# Side-chain requirements at the surface of an excisionase family protein

The binder covers a patch of β-strands and adjoining loops on an excisionase family DNA binding protein from Deinococcus yavapaiensis KR-236. The patch combines aromatic and aliphatic side chains with polar and positively charged ones. The binder is a helical miniprotein of 83 residues.

Target sequence, possibly a single domain of the protein: MSDGVPNVLSLSVTADVLGVSYETLRGQADRGHVACVQFTPRGKRWVRREEVERLARMLHVIPDFSHAL

Starting binder sequence: MEEEEEEEEEELLRVIEAIYRVTSDPSLKEFLANALSEARKAKSRRERIRILQKALTFLASFSDDVALIILRLRRRRRRRRRQ

All structures and binding effects described here are computed, inferred from predicted complexes rather than measured.

The target contributes V8, V37, F39 and W46 as hydrophobic surface, together with P6, N7, Q38, T40, K44 and R48. The binder meets these with helices 2 and 3 and the loop preceding helix 2. Each variant is made from the current lead, the best design up to that point, and is compared with it.

## The binder's face against the strands and loops

Variant 1, E38R, has a strongly negative predicted effect. In the starting design, binder E38 on helix 2 lies against target F39 and T40 and hydrogen-bonds to T40. The variant yields no reliable binding pose, so its contacts are unknown. A longer, positively charged side chain may be poorly suited to a site near target K44.

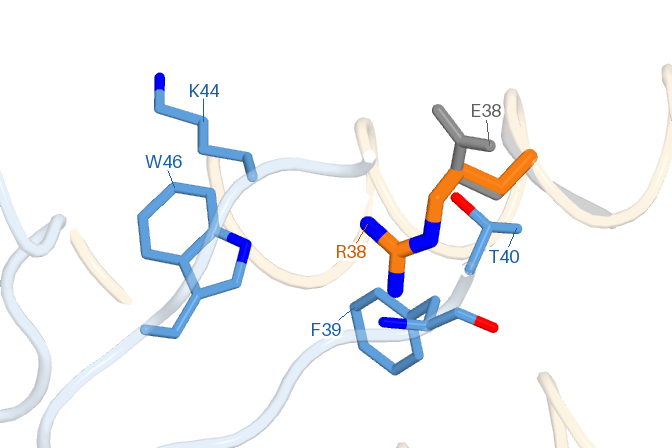
E38R overlaid on the earlier design's pose near target F39, T40, K44 and W46, with the old side chain gray, the new one orange and target residues blue. Here and below, any dashes link polar atoms that lie close in one sampled model; a bond that most other predictions lack is treated as absent in the text.

For variant 2, D25P+F31Y, the predicted effect is also strongly negative. Binder D25, in the loop before helix 2, hydrogen-bonds to target N7, while binder F31 sits among target V8, F39 and W46. The mutated binder cannot be placed with confidence. Proline removes a hydrogen-bonding side chain and tyrosine brings a hydroxyl to a hydrophobic site, so either could be responsible.

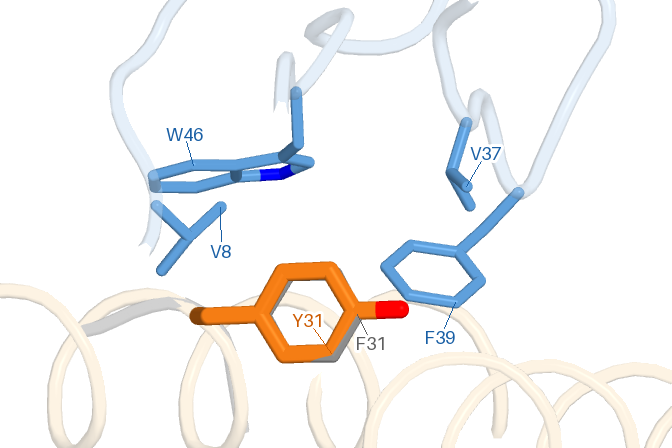
F31Y overlaid on the earlier design's pose, with target V8, V37, F39 and W46.

Variant 3 carries S27G, and its predicted effect is positive. Binder S27, near the start of helix 2, contacts target P6 and V8 and hydrogen-bonds to the backbone of N7 and V8. Glycine only grazes P6, V8 and W46. However, binder D25 now reaches target P6 and binder F62 reaches target V8, although the salt bridge from binder E30 to target K44 is lost. Removing the side chain may let the surrounding residues settle closer, outweighing serine's hydrogen bonds. This variant becomes the current lead.

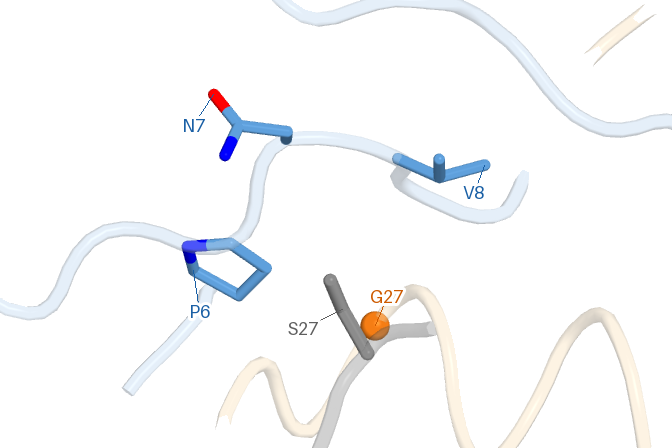
S27G beside target P6, N7 and V8.

A55W, variant 4, has a strongly negative predicted effect. Binder A55 on helix 3 touches target F39 with only a methyl group, and with tryptophan there is no dependable pose. The likely reason is that the large indole takes up space that F39 needs between the binder's helices.

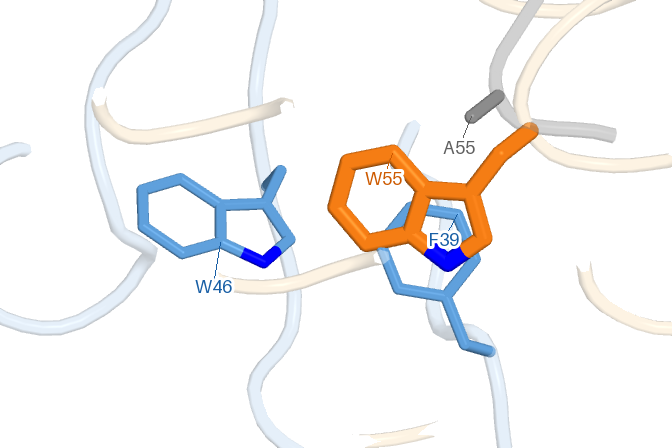
A55W overlaid on the earlier design's pose, with target F39 and W46.

## The aromatic contacts and their rim

The predicted effect of F31V, variant 5, is neutral. Valine touches the same target residues as phenylalanine: V8, F39 and W46. Elsewhere, binder I51 gains a contact with target T40, while binder D25, E38 and F58 lose theirs with target P6, F39 and R48, respectively. An aromatic ring thus appears unnecessary at position 31. The current lead is retained.

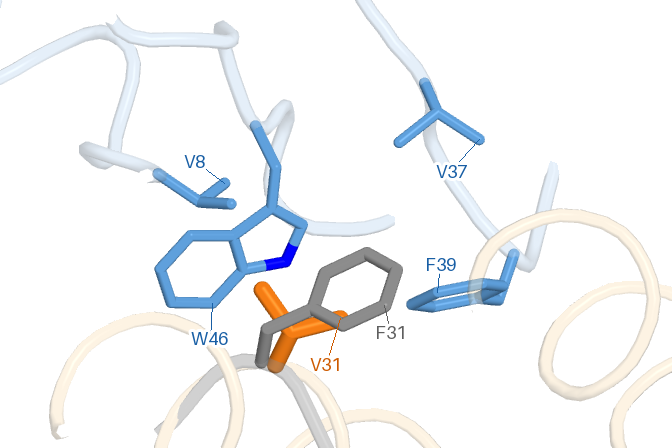
F31V among target V8, V37, F39 and W46.

Variant 6, F62Y, leaves predicted binding essentially unchanged. Binder F62 on helix 3 rests against target N7, V8 and R48. Tyrosine keeps the N7 contact and adds a hydrogen bond to it, but gives up V8 and R48. The polar gain may simply offset the lost packing, and the mutation is not kept.

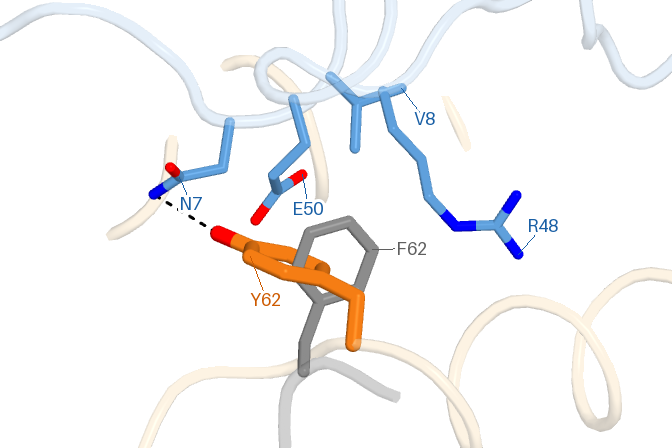
F62Y near target N7, V8, R48 and E50.

With E38Y, variant 7, the predicted effect is strongly negative. Tyrosine contacts target F39 and T40 just as glutamate does in the current lead, and the salt bridge between binder E30 and target K44 returns. These contacts do not explain the decline. Since arginine also fares badly here, the site may prefer an acidic group or be intolerant of larger side chains.

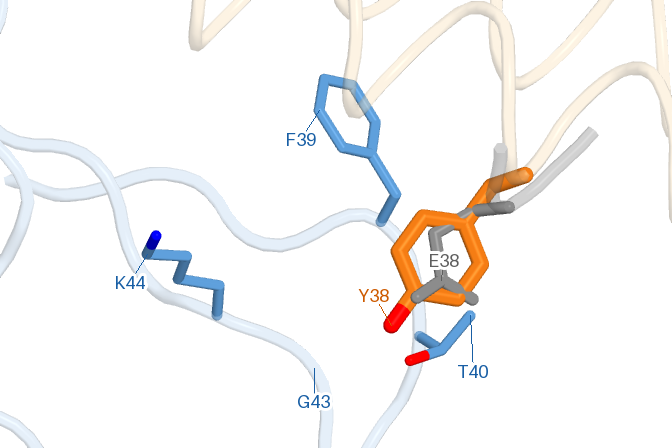
E38Y beside target F39, T40, G43 and K44.

Variant 8 introduces R50S, with a neutral predicted effect. Binder R50 on helix 3 hydrogen-bonds to the backbone of target F39 in the starting design, but has no persistent target contact in the current lead. Serine has none either, which suggests that this intermittent bond contributes little. R50 stays.

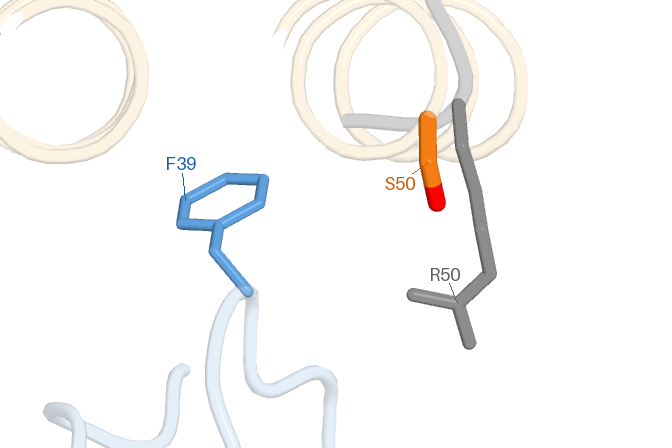
R50S, with target F39.

In variant 9, F31M has a positive predicted effect. Methionine preserves the contacts with target V8, F39 and W46. Binder I51 gains target T40, and binder E38 loses target F39. Both shifts also occur with the neutral F31V, so they do not account for the gain by themselves. A flexible, unbranched hydrophobic chain may fit between the target's side chains better than a rigid ring or a short valine. The current lead now carries S27G+F31M.

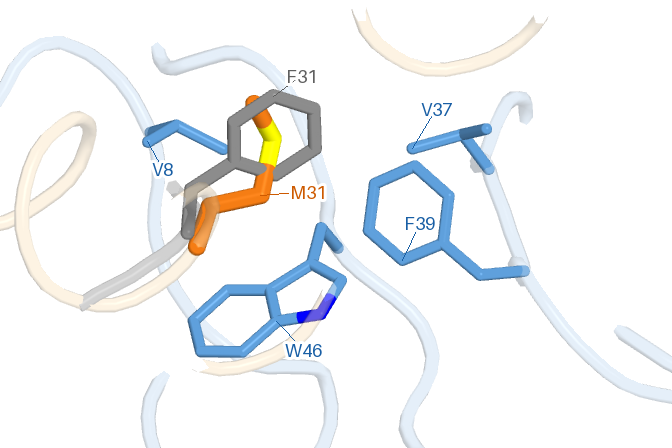
F31M among target V8, V37, F39 and W46.

## Helix 2 and the preceding loop, from target N7 to T40

Variant 10, G27F, has a strongly negative predicted effect. Where glycine lightly touches target P6, V8 and W46, phenylalanine lies against P6 and reaches A68 near the target's C-terminus. Binder D25 loses its contacts with target P6 and N7, including a hydrogen bond to N7, while binder E38 regains its hydrogen bond to target T40. The ring probably pushes the binder's loop away from the target.

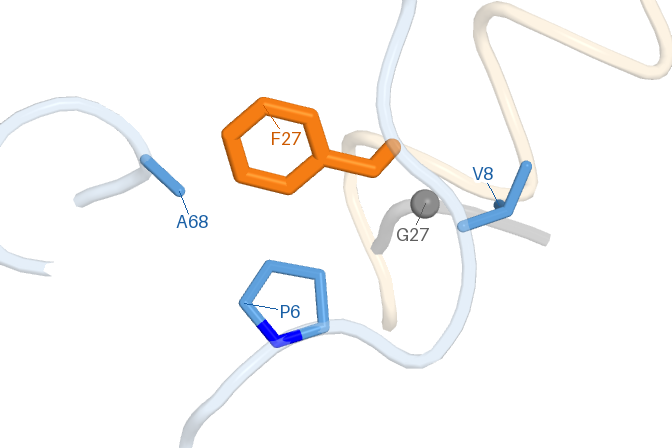
G27F with target P6, V8 and A68.

The predicted effect of G27V, variant 11, is likewise strongly negative. Valine makes firmer contact than glycine with target P6, V8 and W46. Yet binder D25 again loses packing and a hydrogen bond with target N7, and binder P26 loses target P6. Together with the serine and phenylalanine results, this suggests that a side chain at position 27 acts as a spacer, gaining contacts at its neighbours' expense.

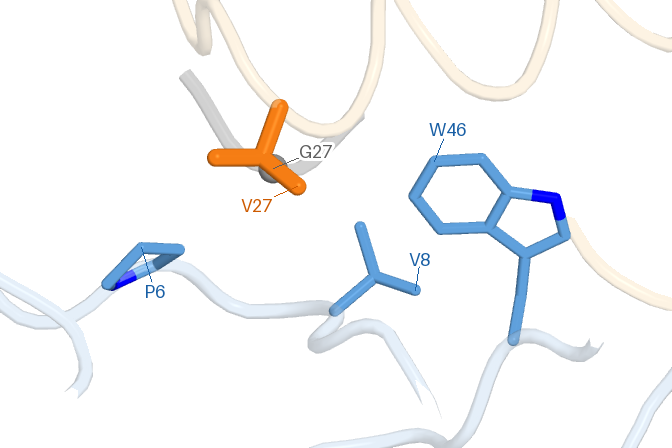
G27V against target P6, V8 and W46.

D25H gives variant 12 a negative predicted effect. In the current lead, binder D25 contacts target P6 and N7 and hydrogen-bonds to both the side chain and the backbone of N7. Histidine still touches N7 but forms neither bond, and both it and binder P26 lack the P6 contact. Aspartate's compact carboxylate seems to offer a geometry that the imidazole cannot reproduce.

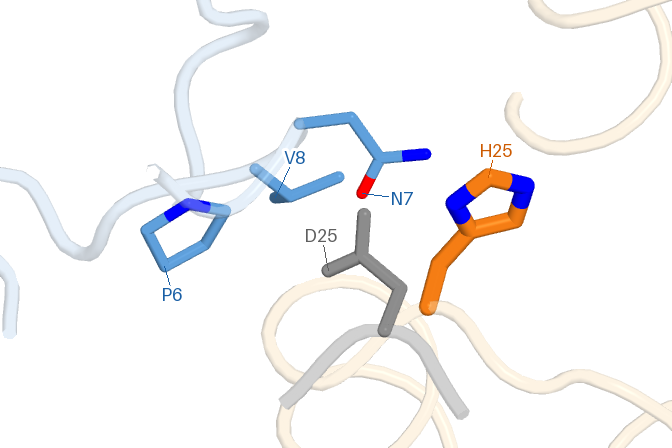
D25H beside target P6, N7 and V8.

Variant 13 combines N34G+E38R, and the predicted effect is strongly negative. Binder N34 on helix 2 lies against target W46 and hydrogen-bonds to it, while binder E38 contacts target T40. No trustworthy pose emerges for the variant. Glycine removes the side chain facing W46 and may loosen the helix, but E38R is already severely unfavourable alone in the starting design, so the cost of N34G cannot be separated.

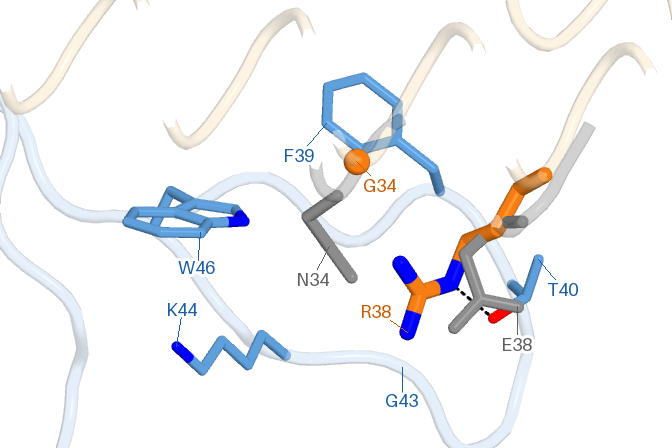
N34G+E38R with target F39, T40, G43, K44 and W46.

For D25S+E38D, variant 14, the predicted effect is strongly negative. Serine at binder position 25 only brushes target N7, without aspartate's hydrogen bonds or P6 contact, and binder P26 also loses target P6. The shorter D38 retains both the negative charge and the contact with target T40. The visible losses cluster around position 25, as with D25H, but neither mutation is tested alone and E38D may contribute.

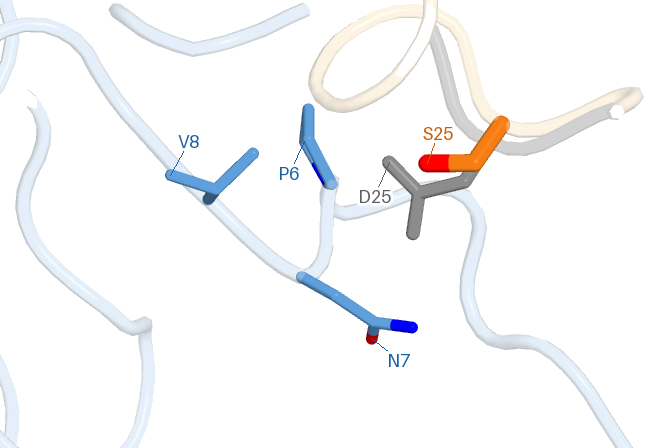
D25S beside target P6, N7 and V8.

Variant 15, N34D, has a neutral predicted effect. Like asparagine, aspartate lies against target W46 and hydrogen-bonds to it. The two are similar in size, and each has an oxygen that can accept a bond from the indole NH, which plausibly makes them interchangeable. N34 is retained.

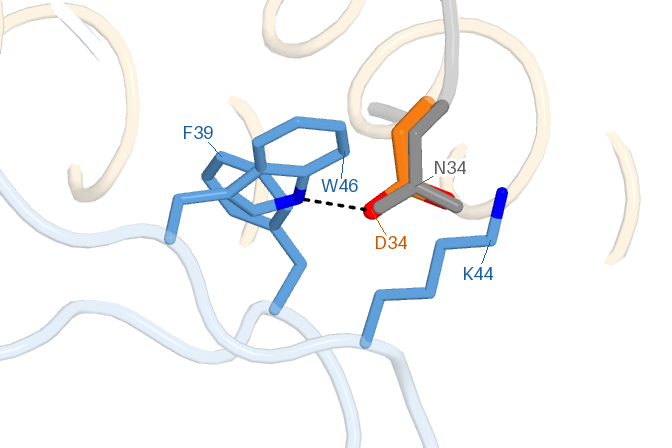
N34D near target F39, K44 and W46.

## The V8 and R48 side of the target, and the binder's outer positions

Variant 16 pairs L28V+F62L, with a positive predicted effect. Binder L28 on helix 2 packs against target V8, whereas valine only skims it. At binder position 62, leucine keeps target V8 and R48 but releases N7. Binder F58 now extends to target W46 and V47, and binder E38 regains target F39, while binder I51 loses target T40. The smaller side chains may let F58 sit more fully on the strands, although the gain cannot be assigned to either mutation. Both are carried into the current lead.

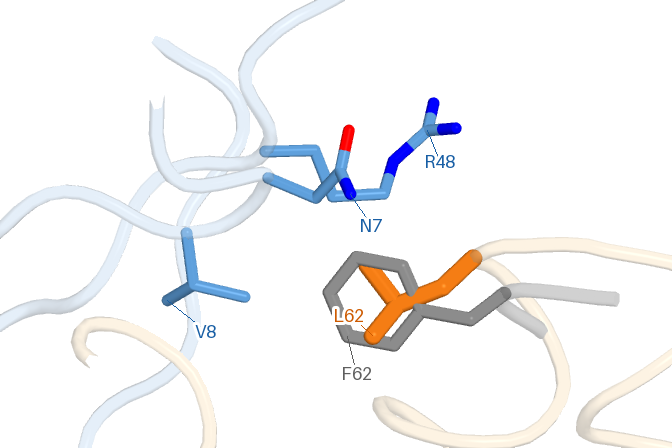
F62L near target N7, V8 and R48.

The predicted effect of V15T+M31V, variant 17, is negative. Binder position 15 on helix 1 has no lasting target contact with either residue, and V31 touches target V8, F39 and W46 as methionine does. The surroundings rearrange: binder E38 and I51 trade target F39 for a hydrogen bond and a packing contact with T40, respectively, and binder F58 trades target V47 for F39. The decline fits the earlier advantage of methionine at position 31, although a polar threonine could also disturb the binder's own packing.

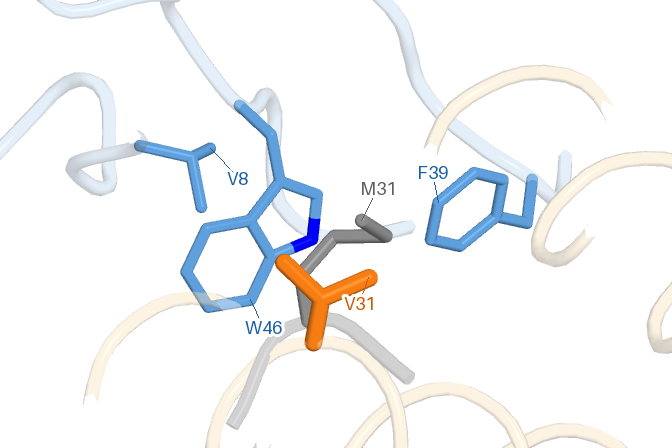
M31V among target V8, F39 and W46.

V66I, variant 18, makes no appreciable difference to predicted binding. Binder position 66 is on helix 4, and neither valine nor isoleucine contacts the target consistently. A conservative change away from the interface is expected to matter little, and it is not adopted.

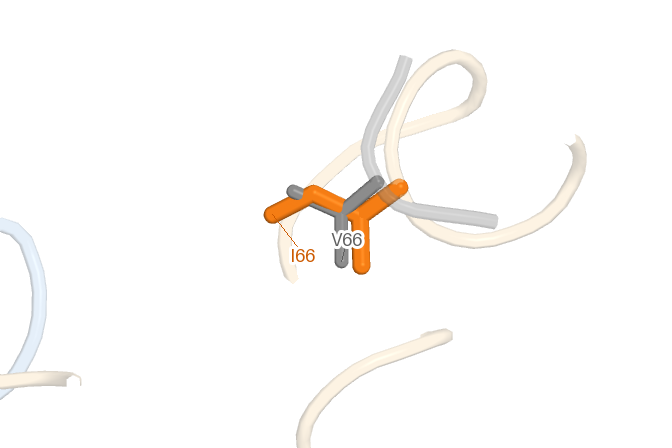
V66I, with no target residue close enough to be drawn.

Variant 19, S61L, has a neutral predicted effect. Binder S61 on helix 3 hydrogen-bonds to target R48 in the starting design but only grazes it in the current lead. Leucine does no more, so the added hydrophobic surface apparently goes unused. S61 stays.

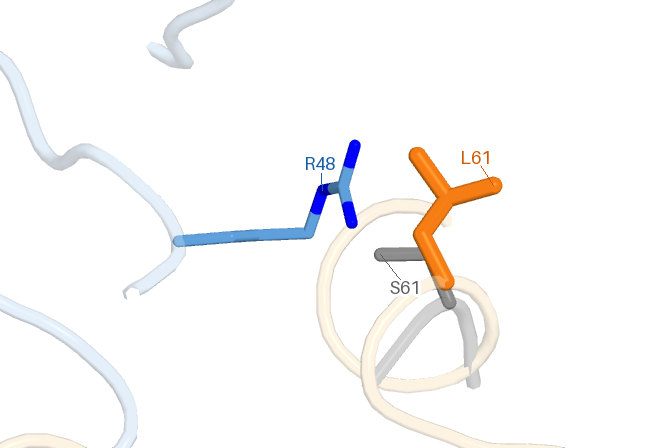
S61L near target R48.

## The complete interface

The best design overall is variant 16, which carries S27G+L28V+F31M+F62L. Its interface is modelled with confidence, and its predicted binding is far better than that of the starting design.

Final binder sequence: MEEEEEEEEEELLRVIEAIYRVTSDPGVKEMLANALSEARKAKSRRERIRILQKALTFLASLSDDVALIILRLRRRRRRRRRQ

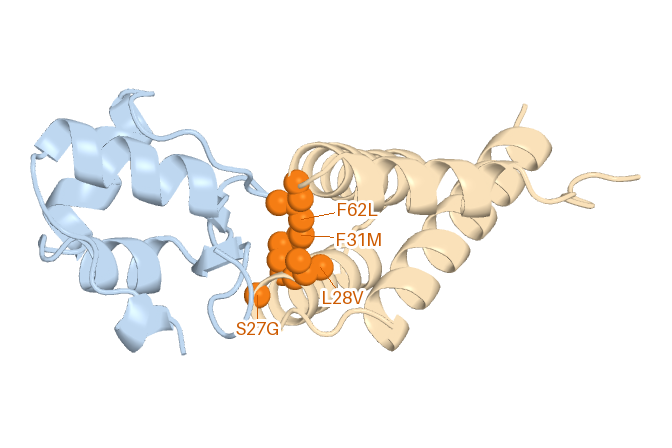
The final complex, with the target pale blue, the binder pale orange and the side chains that differ from the start shown as orange spheres.

The predictions favour a closely fitted hydrophobic centre over target V8, F39 and W46. Methionine is the best residue tried at binder position 31. Binder F58, never mutated here, spans target V8, V37, W46, V47 and R48. Target F39 is enclosed by residues including binder A35, I51, K54 and A55, with K54 also hydrogen-bonding to the backbone of target Q38. Valine at binder position 28 and leucine at 62 are favoured as a pair.

At the edges, the predictions favour aspartate at binder position 25 to hydrogen-bond to target N7, and glycine at 27 to let that loop approach. Binder position 34 accepts asparagine or aspartate as a hydrogen-bond partner for target W46, and glutamate is the best-supported choice at 38, beside target F39 and T40. Binder E30 forms a salt bridge with target K44, though its contribution is not tested directly. Binder positions 50, 61 and 66 tolerate the changes tried.

The predictions disfavour added bulk at binder positions 27 and 55, arginine or tyrosine at 38, and changes that break the hydrogen bonds between binder D25 and target N7. On this surface, leaving room for neighbouring residues to reach the target appears more useful than enlarging an individual side chain.